Antibody Fv designs against a Streptococcus PqqD family protein

A loop tyrosine, surrounded by aspartates, marks this site on a PqqD family protein from Streptococcus. No affinity experiments underlie what follows: structures and outcomes alike are computed.

Target: MAYKISHDIDITEDNGYQVLHRYSDDTYFSLQKDYLFILLSYNGLNNLNDIAKVFSNHKGISINCSLEYVEKVQNYFISERIIFKDENKNHSY

Starting Fv: VH: QVQLQQSGAELSKPGASVKMSCKASGYNSTRLTIHWIKQRPGQGLEWIGYITFRKGYAEYNQNFKDKATLTADKSSSTAYMELSSLTSEDSAVYYCARLSNKSNYWGQGTTLTVSS VL: DIQLTQSPSSLAVSAGDNVTMSCKSSQSLYSDLLKKNLLAWYQQKPGQSPKLLIYWASNRASGVPDRFTGSGSGTDFTLTISRVQVEDLAIYYCHQSWAGFTFGGGTKLEIK

Backbone model:
């Protein structure tokens, strides 16, 4: 199962800027452009290679460089609980 | 200023269900998140879960996923918690709260007594 | 699941004393995203709802006297109350918002 953005995260736009809201602790934050581009590629269908290919084309970099970068970004998103793999509802702790 | 007003005390029998409410006033944002916390007499605080008004999304403590059901009604700014299959272990004060770093608001608590 | 262990479970002190209590987490609470430790301290006086004292390990909430000091990082956190006053009689809970929302077991502060 591919990753998707946590339900705890809402992404909105404010005057051309993307703003992220973590509902559970009412925190607002932003991501740098490349991180946000990668985050928005998580839809429950795209695997790491799919995202790396899209990012490679977007940045004009080699697929190997893209894969290394996207993997680091993905691990960061997992560790910060921004993305998850599990069933949608009643996520348990 | 946000205020959280909880429904009144409940007296219930084992095996029944109860639904309690938490009305938010002074706040109209669809971004409201309400946490629910249990406290048995003389005991500590147990997190039950949270519910978001925007998405209707609930997240639960694993210990409560088969006990509690969280819902929200955006139009009335009211969050609800239903507790099922009541036992004496469910006798407690239940708080609703907005847990924000800048502004942290707690309801007054709803006392549930489950007596045989 | 993140476990928070508070110690001691209770303290009895005289007014004017300084007290220190501990909260230990089973895993780091440091968020690289926020550059903060997602650890809070709550005070609950008898018969009252809990009140936020400290967020992000060391930031005092609005209206909290400066005799309350939060410190620590990662897995080890401390709440210090200098010159304890009679109104500080309460149970103090730590709380993490890193993964789920867990409260510690509490430290009961009593005034002799």
């Amino acid at each position: 199962m591919a990753y998707k953005i946590s339900h705890d995260i809402d992404i909105t736009e404010d005057n051309g800027y993307q703003v992220l809201h973590r509902y559970s602790d009412d925190t607002y934050f932003s991501l740098q452009k490349d991180y946000l581009f990668i985050l928005l590629s998580y839809n429950g269908l795209n695997n790491l290679n799919d995202i790396a290919k899209v990012f490679s084309n977007h940045k004009g970099i080699s697929i190997n460089c893209s894969l290394e970068y996207v993997e680091k970004v993905q691990n960061y998103f997992i560790s910060e609980r921004i993305i998850f793999k599990d069933e949608n509802k009643n996520h348990s702790y | 200023q946000v205020q959280l007003q909880q429904s009144g005390a409940e007296l219930s029998k084992p095996g029944a269900s109860v639904k309690m409410s938490c009305k938010a006033s002074g706040y109209n944002s669809t971004r409201l998140t309400i946490h629910w916390i249990k406290q048995r007499p003389g005991q500590g605080l147990e997190w039950i879960g949270y519910i978001t008004f925007r998405k209707g999304y609930a997240e639960y403590n694993q210990n409560f996923k088969d006990k509690a059901t969280l819902t929200a009604d955006k139009s009335s700014s009211t969050a609800y918690m239903e507790l099922s299959s009541l036992t004496s272990e469910d006798s407690a004060v239940y708080y609703c709260a907005r847990l924000s770093n800048k502004s942290n608001y707690w309801g007054q608590g709803t006392t549930l007594t489950v007596s045989s | 699941d993140i476990q928070l262990t508070q110690s001691p479970s209770s303290l009895a002190v005289s007014a004017g004393d300084n007290v220190t209590m501990s909260c230990k987490s089973s895993q780091s609470l440091y968020s690289d995203l926020l550059k903060k430790n997602l650890l809070a301290w709550y005070q609950q006086k008898p018969g009252q709802s809990p009140k936020l004292l400290i967020y992000w390990a060391s930031n005092r909430a609005s209206g909290v006297p400066d005799r309350f000091t939060g410190s620590g990082s990662g897995t080890d956190f401390t709440l210090t109350i200098s010159r304890v006053q009679v109104e500080d009689l309460a149970i103090y809970y730590c709380h993490q918002s890193w993964a789920g929302f867990t409260f510690g077991g509490g430290t009961k502060l009593e005034i002799k």

H: and L: mark the binder's heavy and light chains, each numbered sequentially; unprefixed residues belong to the target. Each design is compared with the working design, the best so far, which is initially the starting Fv.

1. The H:p.Ser100Met variant is predicted to bind the target worse. In CDR-H3, H:Ser100 hydrogen-bonds to Asp26 and lies against it, whereas the variant cannot be placed reliably. Methionine lacks the hydroxyl and may be too long for this acidic spot. The swap is dropped.

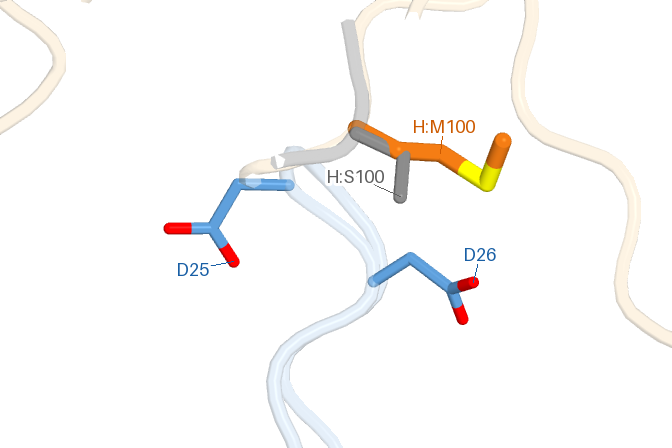
H:p.Ser100Met near Asp25 and Asp26, with the old side chain gray, the new one orange and target residues blue. In every panel, a dashed line is a polar contact in that particular model; only those that persist from model to model count as bonds in the text.

2. Under H:p.Tyr57Asp + L:p.Gly100Leu, predicted binding is worse. H:Tyr57 in CDR-H2 rests on His7, and L:Gly100 in CDR-L3 grazes Tyr93. No dependable binding mode emerges, so the loss of aromatic packing cannot be separated from the added bulk. Neither swap is kept.

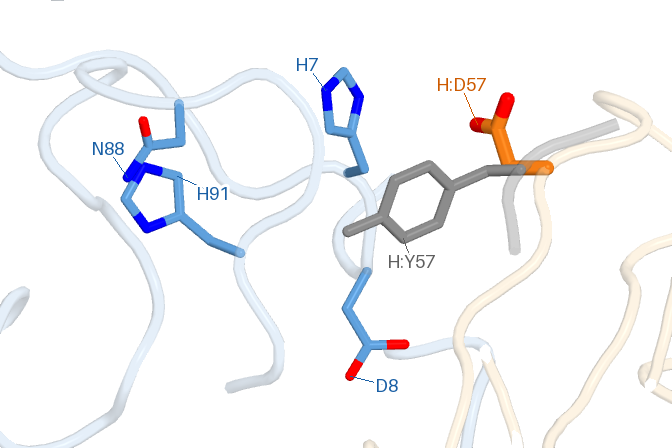
H:p.Tyr57Asp with His7, Asp8, Asn88 and His91.

3. The L:p.Trp98Ile variant is expected to bind about as well as the working design. The CDR-L3 tryptophan leans on Glu80, while isoleucine only brushes Arg81. L:Ala99 loses its Arg81 contact, and H:Asn101 gains a hydrogen bond to Thr27. The large ring appears dispensable, but the working design stands.

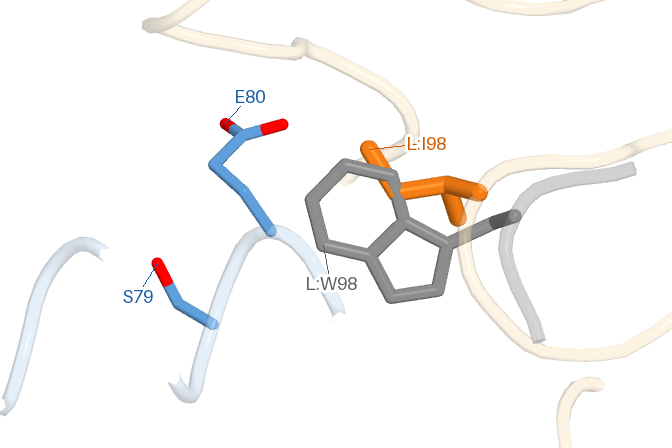
L:p.Trp98Ile with Ser79 and Glu80.

4. The L:p.Ser31Phe + L:p.Gly100Gln variant is predicted to show weaker binding, and its placement is uncertain. Phenylalanine cannot reproduce the hydrogen bond from L:Ser31 in CDR-L1 to Glu80. However, this pair also replaces L:Gly100, as design 2 does, so the loop may instead need glycine's flexibility. Both swaps are discarded.

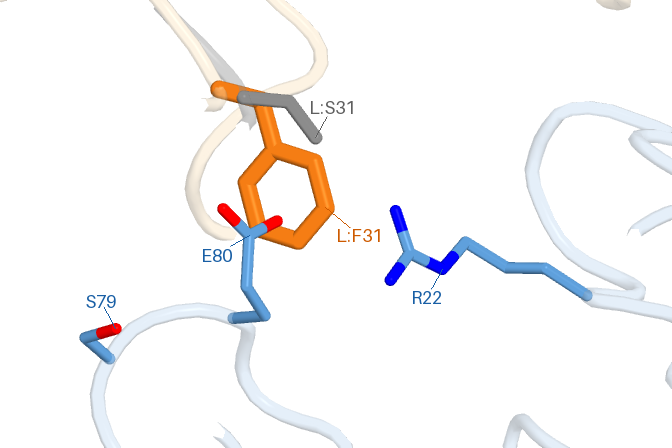
L:p.Ser31Phe laid onto the earlier design's pose, with Arg22, Ser79 and Glu80.

5. Modelled binding after H:p.Leu99Asn is on par with that of the working design. This CDR-H3 position stays peripheral: leucine skims Asp25, and asparagine skims Ser24, Asp25 and Asp26. H:Lys55 and H:Asn101 gain hydrogen bonds to the backbones of His7 and Asp25, respectively, without evident benefit. Leucine stays.

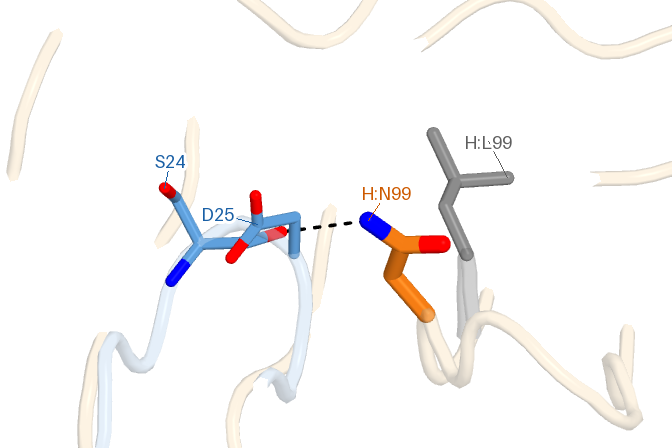
H:p.Leu99Asn with Ser24 and Asp25.

6. For H:p.Ser100Pro + L:p.Asp32Pro, the prediction is poorer binding, with no settled pose. The pair removes the serine hydroxyl that bonds to Asp26. It also alters L:Asp32 in CDR-L1, which contacts Tyr76 and, despite the like charge, hydrogen-bonds to Glu80 through its backbone. Either change could be responsible, and neither is retained.

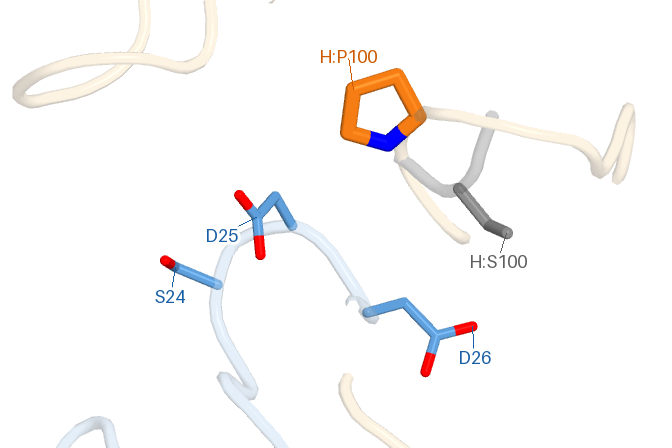
H:p.Ser100Pro with Ser24, Asp25 and Asp26.

7. Under L:p.Asp32Pro + L:p.Ala99Asp, computed binding is worse, and the complex is again ill-defined. Proline has no backbone NH to offer Glu80, making L:Pro32 a plausible culprit here and in design 6. It is never tested alone, though, and this pair also replaces the CDR-L3 alanine that sits against Arg81. Both swaps are dropped.

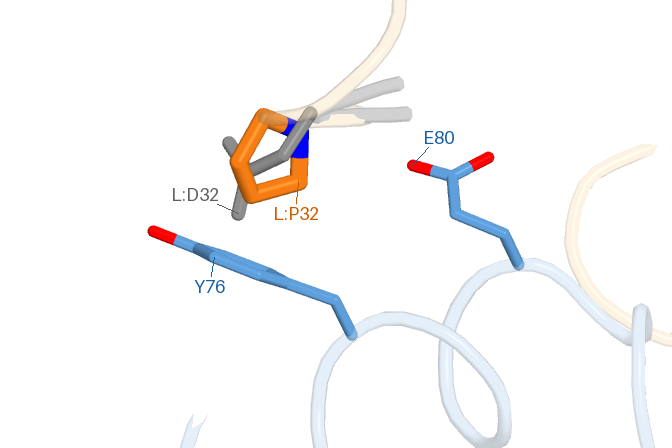
L:p.Asp32Pro with Tyr76 and Glu80.

8. The L:p.Leu34Asp variant is predicted to bind more tightly than the working design. In CDR-L1, leucine lies against Thr27; aspartate instead forms a salt bridge with Arg22 and contacts Phe29. The charge pairing seems to outweigh repulsion from nearby Asp25. Elsewhere, H:Asn101 bonds to Asp25 and H:Lys55 to the His7 backbone, while H:Ser100 loses its hold on Asp26. This becomes the working design.

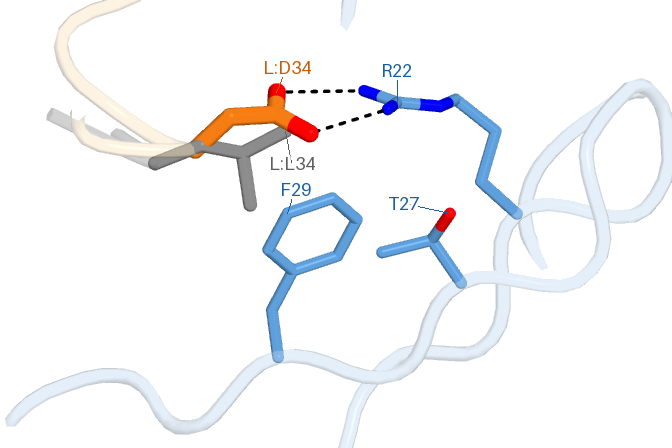
L:p.Leu34Asp with Arg22, Thr27 and Phe29.

9. The H:p.Thr33Leu + H:p.Arg98Ser variant is expected to show far weaker binding and has no credible pose. H:Thr33 in CDR-H1 hydrogen-bonds to the Tyr23 backbone, and H:Arg98 in CDR-H3 forms a salt bridge with Asp26. Losing both polar anchors probably explains the large drop, though their shares are unknown. The original residues stay.

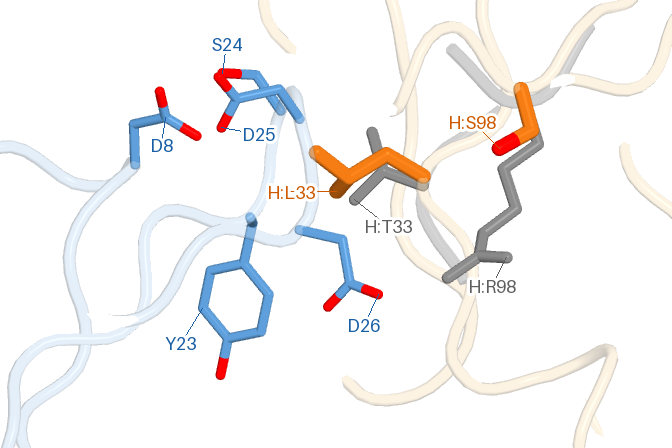
H:p.Thr33Leu + H:p.Arg98Ser laid onto the earlier design's pose, with Asp8, Tyr23, Ser24, Asp25 and Asp26.

10. Predicted binding after H:p.Asn101His + L:p.Trp98Arg is far better than that of the working design. In CDR-H3, histidine keeps asparagine's hydrogen bond and packing with Asp25 but not its bond to Thr27. Arginine trades tryptophan's contact, by now with Arg81, for a salt bridge to Glu80 and a hydrogen bond to the Ser79 backbone. A positive charge plausibly suits this acidic helix, but neither swap is isolated. Both are carried forward.

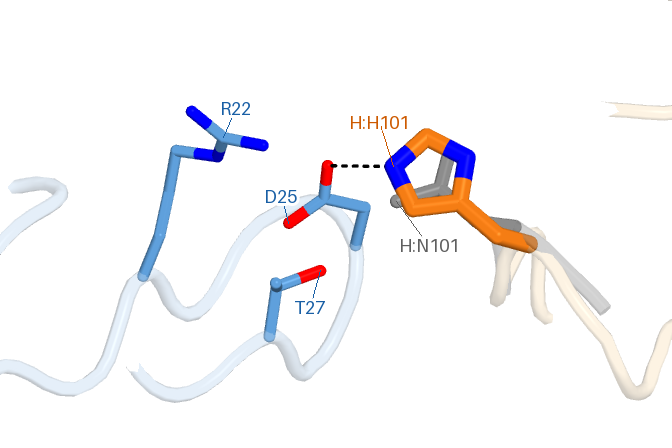
H:p.Asn101His with Arg22, Asp25 and Thr27.

11. With H:p.Ser100Pro alone, the binder is predicted to bind about the same. Serine now only grazes Asp25 and Asp26, and proline grazes Asp25, so little is at stake. This tolerance fits the suspicion about L:Pro32 in design 6, although the background has changed. The working design stands.

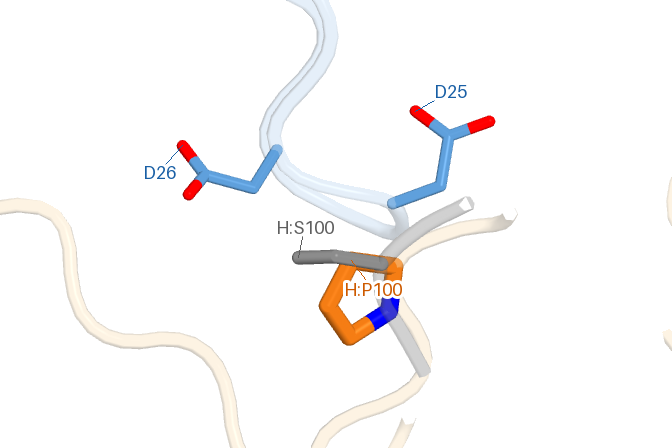
H:p.Ser100Pro with Asp25 and Asp26.

12. Under H:p.Thr52Ile + H:p.Ser100Pro, modelled binding is better. Threonine and isoleucine both meet Tyr23 from CDR-H2, but the more hydrophobic isoleucine may suit the ring better. H:Lys55 gains a salt bridge to Asp10, while H:Tyr50 loses its hydrogen bond to Asp8. Proline remains marginal and is neutral alone, which points to isoleucine as the source of the gain. Both swaps enter the working design.

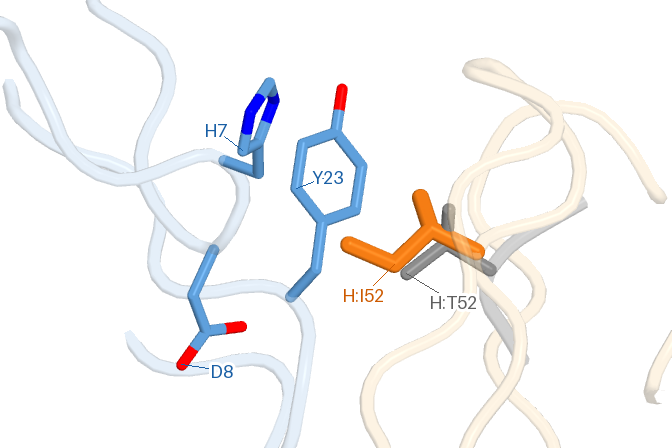
H:p.Thr52Ile with His7, Asp8 and Tyr23.

13. The L:p.Asp34Asn variant is expected to bind less tightly than the working design. Asparagine is similar in size but uncharged, and it gives up the Arg22 salt bridge and Phe29 packing for faint contact with Arg22 and Thr27. H:His101 also loses Asp25. New H:Arg31 bonds to Asp10, His21 and Tyr23 do not compensate. The negative charge appears to matter, and aspartate stays.

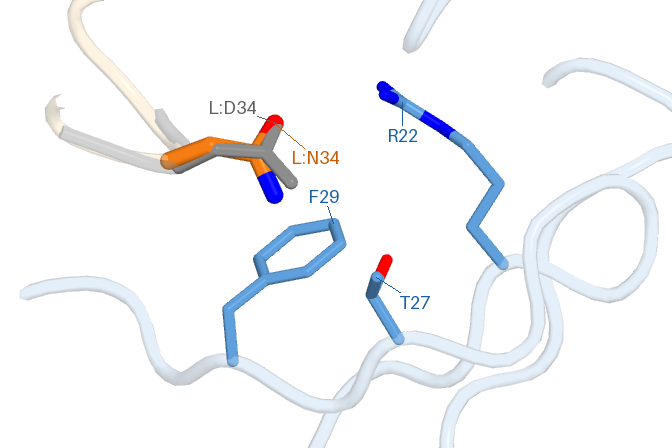
L:p.Asp34Asn with Arg22, Thr27 and Phe29.

14. The H:p.Thr33Ser + L:p.Leu33Pro variant is predicted to show weaker binding. Serine preserves threonine's contacts with Tyr23. In CDR-L1, proline still meets Phe29 and Glu80 but misses Ile82, which leucine reaches. L:Ser31 loses its Glu80 bond and H:Arg54 its Tyr23 packing, although hydrogen bonds form elsewhere to Asp8 and Tyr76. Proline is the likelier cause, but the pair leaves this open. Neither swap is kept.

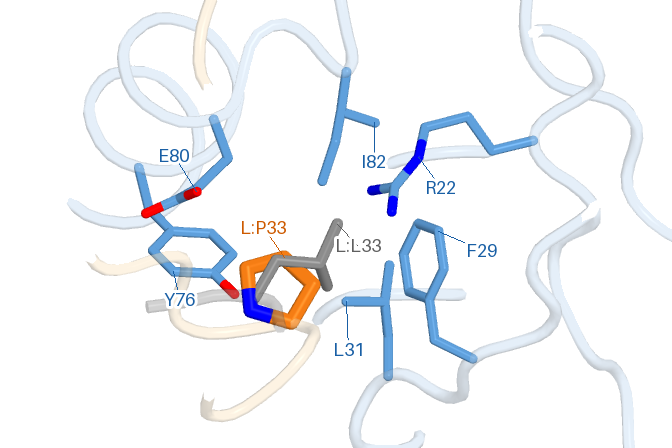
L:p.Leu33Pro with Arg22, Phe29, Leu31, Tyr76, Glu80 and Ile82.

15. Computed binding after H:p.Tyr50Phe is on par with that of the working design. Both rings lie against Ser24 from CDR-H2, and phenylalanine also touches Asp8. The hydroxyl no longer bonds to Asp8 in the working design, which may be why it is dispensable. H:Arg31 engages Asp10 and Tyr23 while L:Asp32 leaves Tyr76, with no net gain. Tyrosine stays.

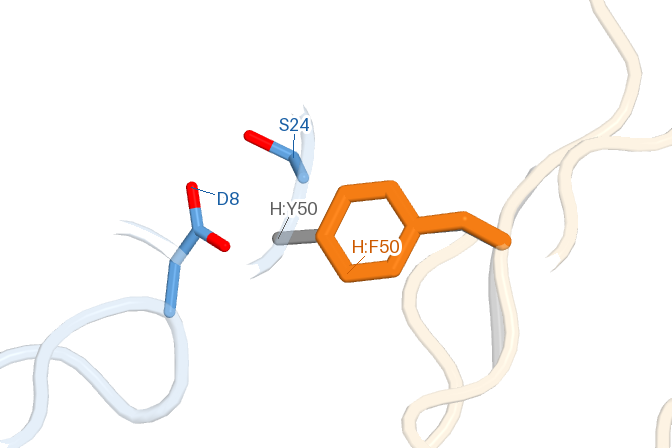
H:p.Tyr50Phe with Asp8 and Ser24.

Design 12 is the best overall, carrying H:p.Thr52Ile + H:p.Ser100Pro + H:p.Asn101His + L:p.Leu34Asp + L:p.Trp98Arg. It is predicted to bind far better than the starting Fv, with a confidently modelled interface.

Final Fv: VH: QVQLQQSGAELSKPGASVKMSCKASGYNSTRLTIHWIKQRPGQGLEWIGYIIFRKGYAEYNQNFKDKATLTADKSSSTAYMELSSLTSEDSAVYYCARLPHKSNYWGQGTTLTVSS VL: DIQLTQSPSSLAVSAGDNVTMSCKSSQSLYSDLDKKNLLAWYQQKPGQSPKLLIYWASNRASGVPDRFTGSGSGTDFTLTISRVQVEDLAIYYCHQSRAGFTFGGGTKLEIK

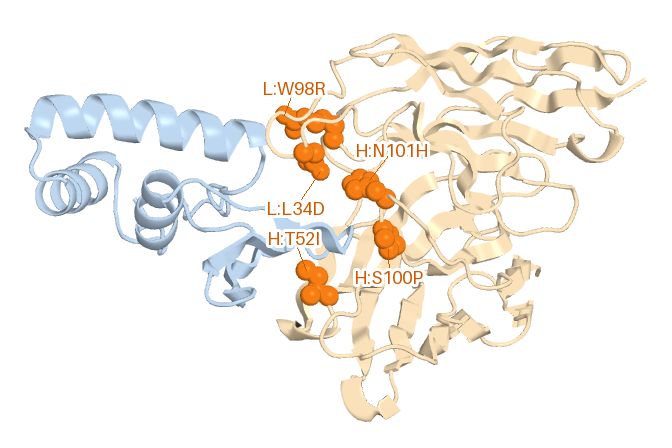
The final complex, with the target pale blue, the binder pale orange and side chains that differ from the start as orange spheres.

The predictions favor a binder that matches the site's charges: H:Arg54 and H:Lys55 at Asp10, H:Arg98 at Asp26, L:Arg98 at Glu80 and a carboxylate at L:34 facing Arg22. They favor hydrophobic side chains at H:52 against Tyr23 and at L:33 against Phe29 and Ile82. Hydrogen bonds from H:Thr33 and H:His35 to the Tyr23–Ser24 backbone, H:His101 to Asp25 and L:Ser31 to Glu80 complete the modelled core, while H:50 accepts tyrosine or phenylalanine.

The predictions argue against an uncharged residue at L:34 and methionine at H:100. On the weaker evidence of paired swaps, they also disfavor proline at L:32 or L:33, larger residues in place of L:Gly100, and removing the polar anchors H:Thr33 and H:Arg98 together.